Q: Which surface of the target does this binder cover?

A: The target is an RxLR effector protein from Phytophthora, possibly just one domain of it. The 65-residue minibinder lies across a mostly helical patch near the C-terminus, where hydrophobic side chains mix with lysines and arginine. All structures and outcomes here come from a prediction model, not from experiments.

Q: The target sequence is: MSSIYRVFLLAVFTLLCGFSNAADSRGRLLRVVDSTEERGGGFPSYLKESFMRWRIDSKIKSWVRKQRTDEYVLSRLGLSALTGKELVNAPKYSHFQDFKVGMWLKEEASTTSVFNTLGLNNVADGALTKADGFGTYAKYVMTLGENAHNYDISKWKELFGGGSLELLKIKRQLLTAVKRNQLEINLMLG

The starting binder is: MSERSKEERERAAERLYQRYIAEVRAIESIPDGVISPERRRALIKLATLDFAEGMIEIEIAEDEQ

Predicted complex (target, then binder):
């Protein structure tokens, strides 16, 4: 896997998702792809991170299957005492986001309903991408786009359509970023 | 927006969907020995994202009327 692909993927995520959440993803992605120096010191950190990623993904799938509450999941992640910016900036918050996305996928929630559930309909137009819930919304939209082949045209319109002109343009930007990333993956596989 | 404009957009959405389905069928018809399962999935994901992007573009055009 080339270093150019890894740099491109990081740049796309940084531009789309803002710096706080993307920095965590950027750091782990860079270490997974370019970690030769870590191999000389003991157990390679990229292997440990890949195993930990697999384990947490498995737990999240189980919590979704069992329909666990938000409170239960926050407790299991060690996040129960955090609120506001402390919560959304915590390193493990992305796992809670993945849980919420998994729950909405199982419910087949529309992107408009998720937008409203996250309170983003109350956010001023210029502040939307900086709101606490935006990162979670973006993950859901991008995940639906990656799985859209599972739906016919009428179901796709129900799930993905709707919203204000600003929201439609944001959804387009999210899908374009996912498409650019997928194009790079396809080139690497090719 | 006139009824003709709405009908034209619905036809555009249907053409986009049929193109997408034809592309997926073409990718699925490639024998496993010609491409890996991983590459097949990646091609389908790209086609799906092209479709999803196109559907949003059609809806944006409707709202900008």
């Amino acid at each position: 896997m080339s270093s150019i692909y890894r740099v491109f993927l990081l740049a796309v995520f940084t531009l789309l998702c803002g710096f706080s959440n993307a920095a965590d993803s950027r750091g782990r992605l860079l270490r997974v792809v370019d970690s030769t120096e870590e191999r000389g010191g003991g157990f390679p950190s990229y292997l440990k991170e890949s195993f930990m990623r697999w384990r947490i993904d498995s737990k999240i799938k189980s919590w979704v299957r069992k329909q666990r509450t938000d409170e239960y999941v926050l407790s299991r992640l060690g996040l129960s005492a955090l609120t506001g910016k402390e919560l959304v900036n915590a390193p493990k918050y992305s796992h809670f986001q993945d849980f919420k996305v998994g729950m909405w996928l199982k419910e087949e929630a529309s992107t408009t309903s998720v937008f409203n559930t996250l309170g983003l309909n109350n956010v001023a137009d210029g502040a939307l991408t900086k709101a606490d819930g935006f990162g979670t919304y973006a993950k859901y939209v991008m995940t639906l786009g990656e799985n859209a082949h599972n739906y016919d045209i009428s179901k796709w319109k129900e799930l993905f359509g709707g919203g204000s002109l600003e929201l439609l343009k944001i959804k387009r930007q999210l899908l374009t970023a996912v498409k650019r990333n997928q194009l790079e993956i396809n080139l690497m596989l090719g | 927006m006139s009824e003709r404009s709405k009908e034209e957009r619905e036809r555009a959405a249907e053409r986009l969907y049929q193109r997408y389905i034809a592309e997926v069928r073409a990718i699925e018809s490639i024998p496993d020995g010609v491409i890996s399962p991983e590459r097949r999935r990646a091609l389908i994901k790209l086609a799906t994202l092209d479709f999803a992007e196109g559907m949003i573009e059609i809806e944006i055009a409707e709202d900008e009327q």

Each round is compared with the reference, the best design so far. What does the mutation L49M do?

A: Leu49, in the binder's second helix, rests against target Gly145, Val178, Lys179 and Gln182. Methionine is predicted to be severely damaging. No reliable binding pose emerges, perhaps because this spot suits a compact, branched side chain better than a long, flexible one.

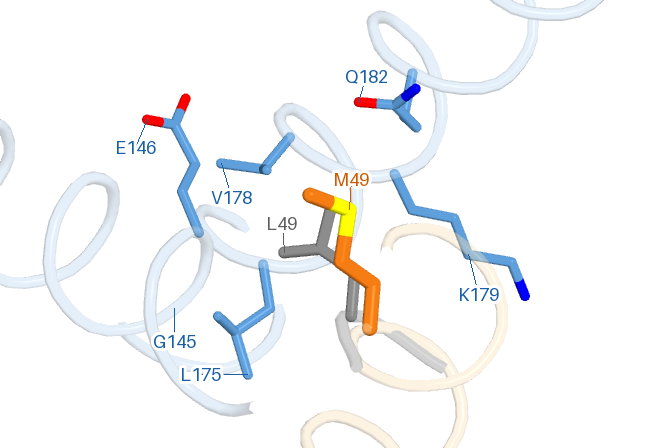
L49M near target Gly145, Val178, Lys179 and Gln182, with the old side chain gray, the new one orange and target residues blue. Throughout, dashed lines are the polar contacts of just the one model drawn; the text follows the consensus of the predictions, so the two can differ.

Q: What about V34K?

A: Val34 sits in a binder loop, with no consistent target contact. The variant ranks better and becomes the reference. Lys34 makes no lasting contact either, so the interface doesn't explain the gain; lysine may simply suit an exposed loop.

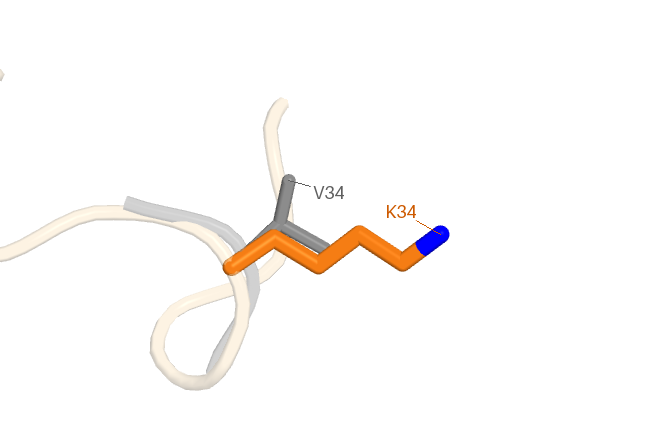
V34K, with no target residue close enough to draw.

Q: And K45H, in the second helix?

A: Lys45 leans on target Gln182. Histidine is predicted to be strongly deleterious. It touches target Glu146 instead, and although contacts appear elsewhere, the backbone of binder Ala42 loses its hydrogen bond to target Asn186. The shorter, stiffer side chain may seat this end of the helix differently.

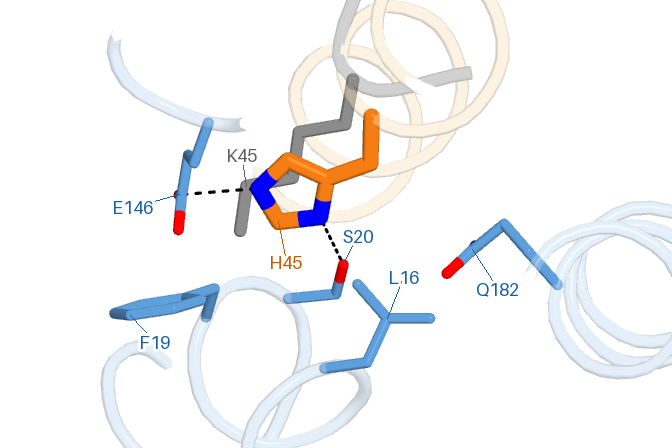
K45H with target Glu146 and Gln182.

Q: How does R41Y fare?

A: Arg41, on the same helix, has no stable partner on the target. The mutation is predicted to be neutral. Tyr41 lies against target His149 and hydrogen-bonds to it, but an added contact need not improve a design, and arginine stays.

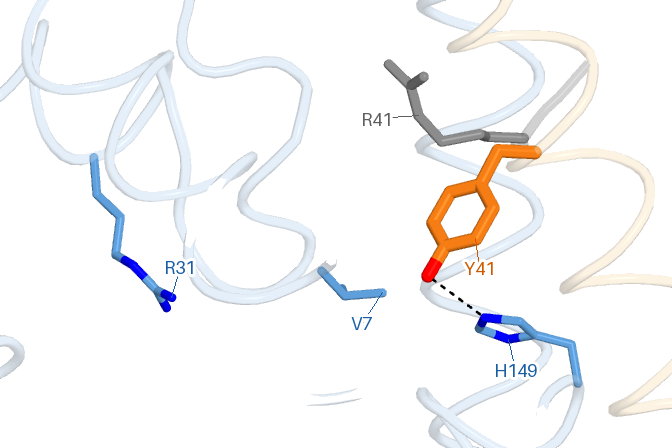
R41Y with target Val7, Arg31 and His149.

Q: What happens with I56L?

A: Ile56, further along that helix, packs against target Lys171, Arg172 and Leu175. Leucine is predicted to be tolerated, with no gain, so the reference stands. It keeps the same partners, though binder Ile60 loses touch with target Leu165. Either isomer seems able to cover this hydrophobic spot, formed partly by the stems of charged residues.

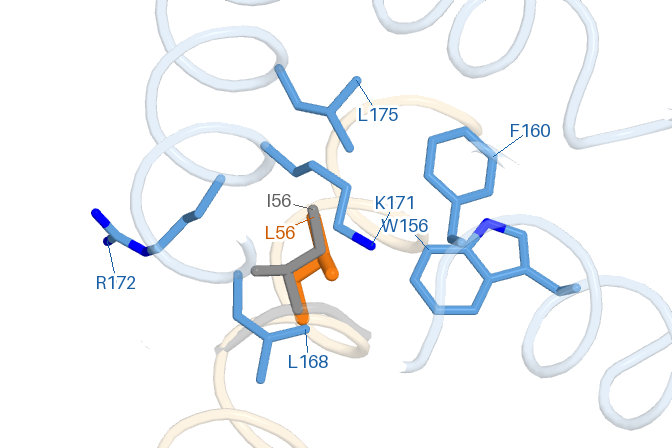
I56L with target Lys171, Arg172 and Leu175.

Q: And A42E?

A: Ala42, in the second helix, hydrogen-bonds through its backbone to target Asn186. The variant is expected to be a much weaker binder. Glu42 holds no steady contact, and binder Leu49 slips off target Gln182. A larger, charged side chain probably hinders the close approach that the backbone bond needs.

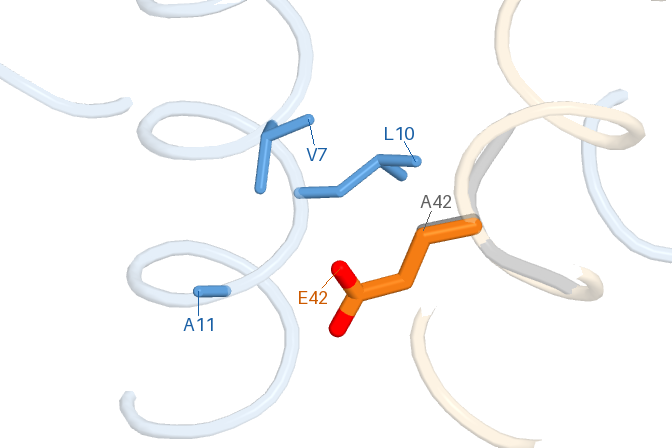
A42E with target Val7, Leu10 and Ala11.

Q: What does L46Q+E57D do?

A: Both are in the second helix: Leu46 packs against target Lys179 and Gln182, and Glu57 forms a salt bridge with target Arg172. The pair ranks far worse. Gln46 hydrogen-bonds to target Asn186 and the backbone of Leu183, while Asp57 keeps the bridge. Lost hydrophobic packing at 46 is a plausible cause, but this round cannot separate the mutations.

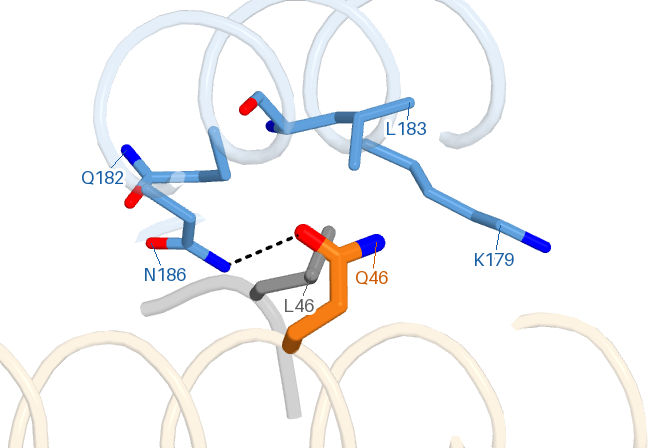
L46Q with target Lys179, Gln182, Leu183 and Asn186.

Q: How about R39K?

A: Arg39, early in the second helix, hydrogen-bonds to the backbone of target Asn186 and touches Gly190. Lysine ranks about the same and is not adopted. It keeps the bond and rests on target Leu189, so either long, positive donor appears to serve.

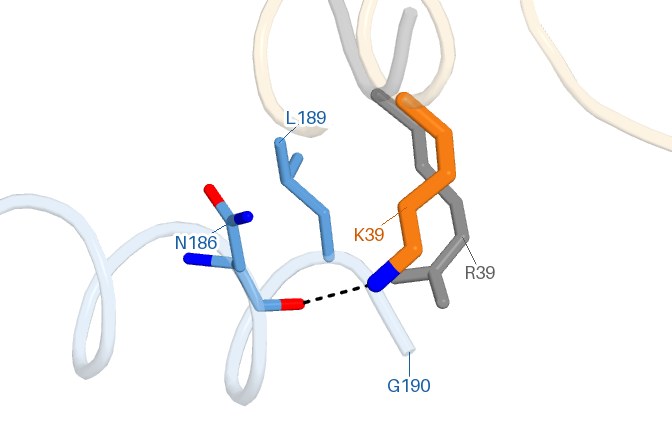
R39K with target Asn186, Leu189 and Gly190.

Q: What does L49M do with Lys34 in place?

A: In this reference, Leu49 nestles against target Val178, Lys179 and Gln182. The variant is far inferior by the score. Again there is no trustworthy pose, suggesting that the loop mutation does nothing to ease methionine's fit.

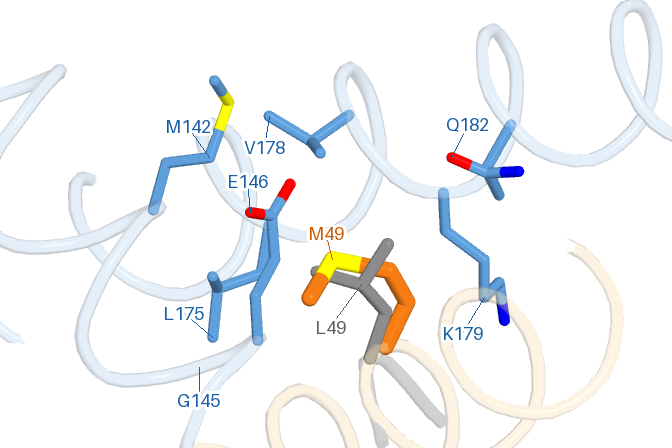
L49M with target Gly145, Val178, Lys179 and Gln182.

Q: And R39L?

A: This replaces the arginine that bonds to the backbone of target Asn186 and touches Gly190. It ranks worse. Leu39 reaches target Leu189, as lysine does, but its side chain cannot donate a hydrogen bond. That bond, or the positive charge, is probably what counts.

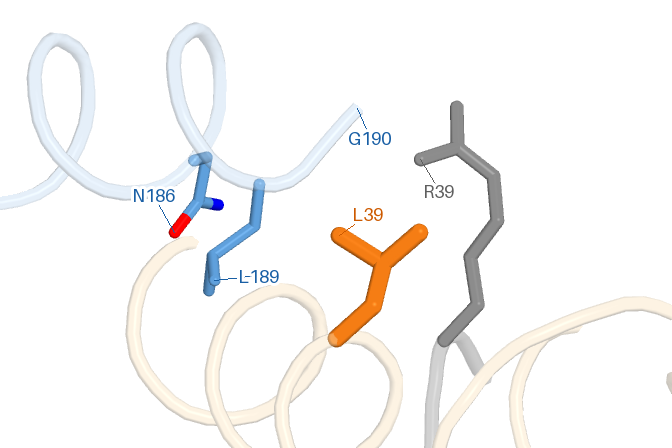
R39L with target Asn186, Leu189 and Gly190.

Q: What about L46E?

A: Leu46 lies against target Lys179 and Gln182. Glutamate is predicted to be highly damaging. No dependable pose forms, despite the nearby lysine as a possible partner. Burying a charge is costly, and together with the glutamine variant this suggests that the position needs a hydrophobic side chain.

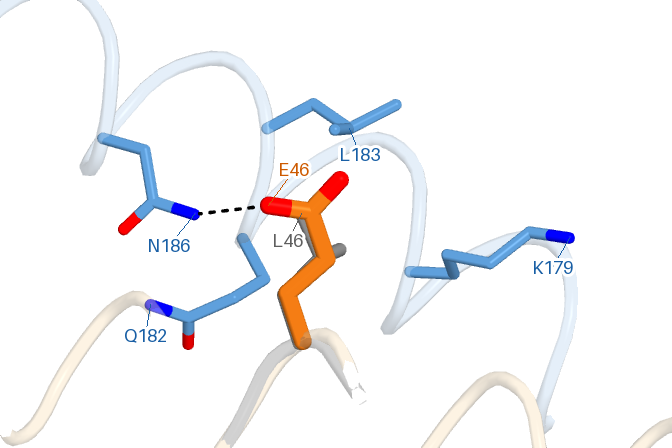
L46E with target Lys179, Gln182 and Leu183.

Q: How does Y17H+Y20F fare, in the first helix?

A: Tyr17 touches target Ile153, while Tyr20 rests on target His149 and hydrogen-bonds to its backbone. The pair is predicted to be strongly beneficial and joins Lys34 in the reference. His17 contacts target Asp152, Ile153 and Trp156, and Phe20 moves onto target Ala148, along with binder Ile21 and Val24. A smaller ring and a missing hydroxyl may let the helix settle closer, but neither mutation can be credited alone.

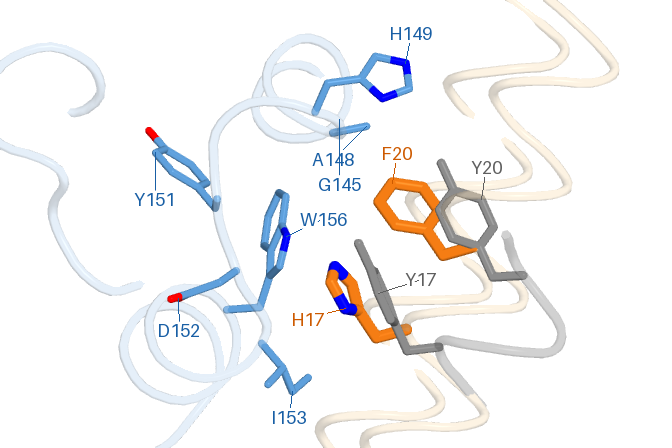
Y17H+Y20F with target Ala148, His149, Asp152, Ile153 and Trp156.

Q: What happens with A52P?

A: Ala52, midway along the second helix, touches target Phe160. Proline ranks far worse. The binder shifts, Pro52 has no steady partner, and binder His17 and Phe20 lose contacts. Proline lacks the backbone NH that a helix relies on, so it probably distorts the main binding element.

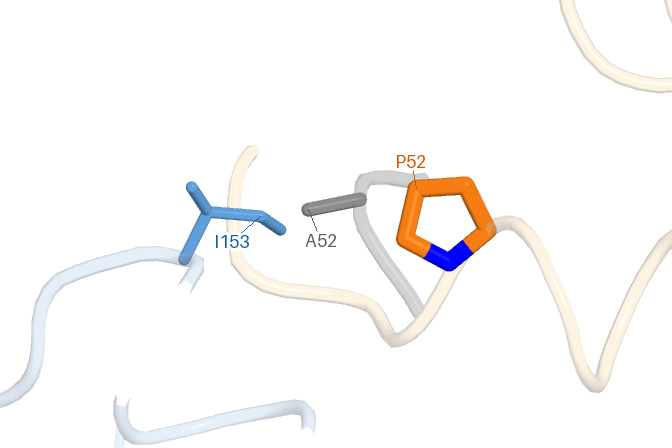
A52P with target Ile153.

Q: And E28F?

A: Glu28, in the first helix, hydrogen-bonds to target His149. The variant is expected to be a far weaker binder. Phe28 finds no lasting contact, and the pose moves, pulling binder His17 off target Asp152 and Trp156, and Phe20 off Ala148. The lost bond or the added bulk could be responsible.

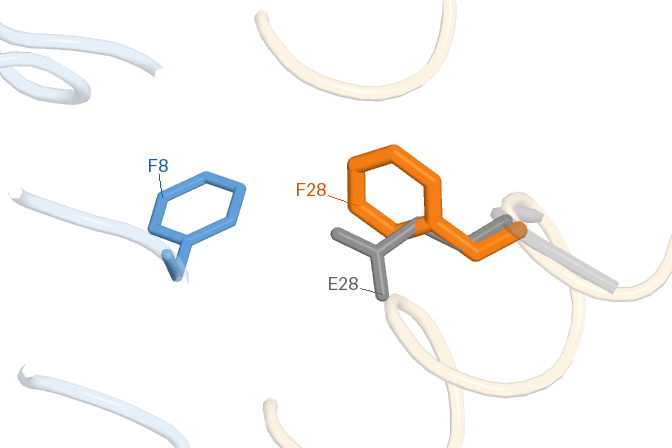
E28F with target Phe8.

Q: What does T48S do?

A: Thr48, in the second helix, packs against target Met142 and Gly145. Serine is superior by the score and is carried forward. It touches target Glu146 and Ala148 and hydrogen-bonds to both the backbone and side chain of His149. Binder Phe20 and Ile44 also reach that histidine, though His17 gives up some contacts. Removing the methyl group probably lets the hydroxyl fit more snugly.

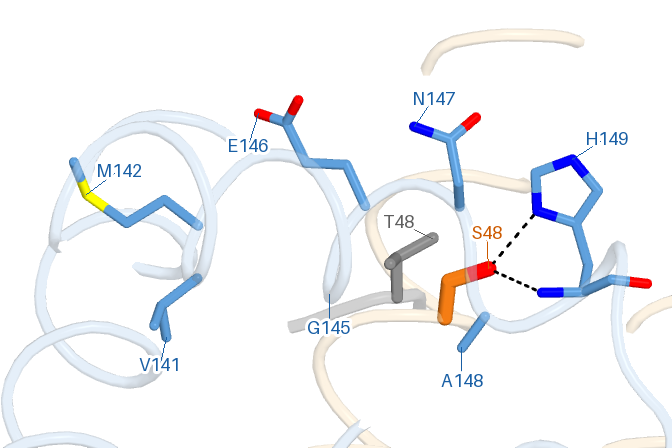
T48S with target Met142, Gly145, Glu146, Ala148 and His149.

Q: How about L49M+I56D?

A: Leu49 now touches target Gly145, Glu146, Val178, Lys179 and Gln182, while Ile56 covers target Phe160, Leu168, Lys171 and Arg172. The combination is predicted to be severely deleterious, and no credible pose emerges. Aspartate seems ill suited to a hydrophobic site, but L49M alone has this effect on earlier references, so the share of I56D is unknown.

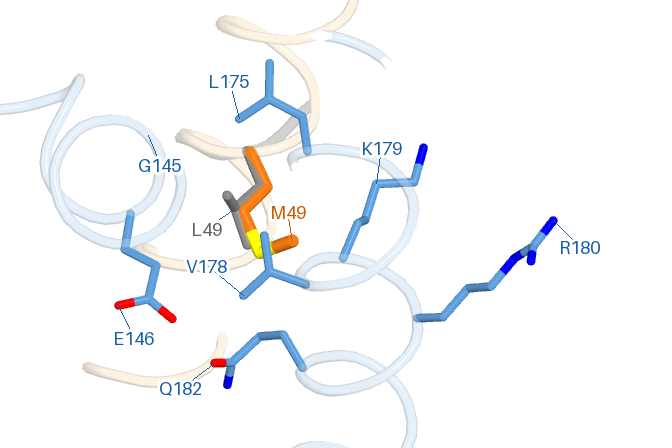
L49M with target Gly145, Glu146, Val178, Lys179 and Gln182.

Q: Which design is best overall?

A: The one carrying Y17H+Y20F+V34K+T48S. It ranks far better than the start, and its interface is predicted with confidence.

Its sequence is: MSERSKEERERAAERLHQRFIAEVRAIESIPDGKISPERRRALIKLASLDFAEGMIEIEIAEDEQ

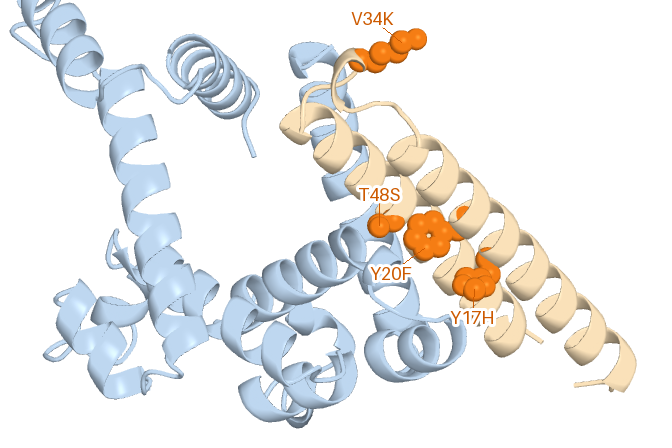
The whole final complex, with the target pale blue, the binder pale orange and side chains that differ from the start as orange spheres.

Q: So what does this target want from a binder?

A: The predictions favor an unbroken second helix with a hydrophobic face: Leu46 and Leu49 around target Lys179, and isoleucine or leucine at 56 against target Lys171 and Arg172. Binder Phe51, Met55 and Ile60 extend that face, and Asp50, Glu53 and Glu64 pair with target lysines, though none of these is varied here.

Near target Asn186, they favor arginine or lysine at 39 and a small alanine at 42, with Lys45 reaching target Gln182. Around target Ala148, His149 and Ile153, they prefer a small hydroxyl at 48 and the His17 and Phe20 pair. Lysine is favored at loop position 34, while 41 accepts arginine or tyrosine.

They disfavor methionine at 49, glutamate at 42 or 46, histidine at 45, proline at 52, phenylalanine at 28 and leucine at 39. Glutamine at 46 and aspartate at 56 or 57 appear only in poorly ranked pairs, so their own effects remain uncertain.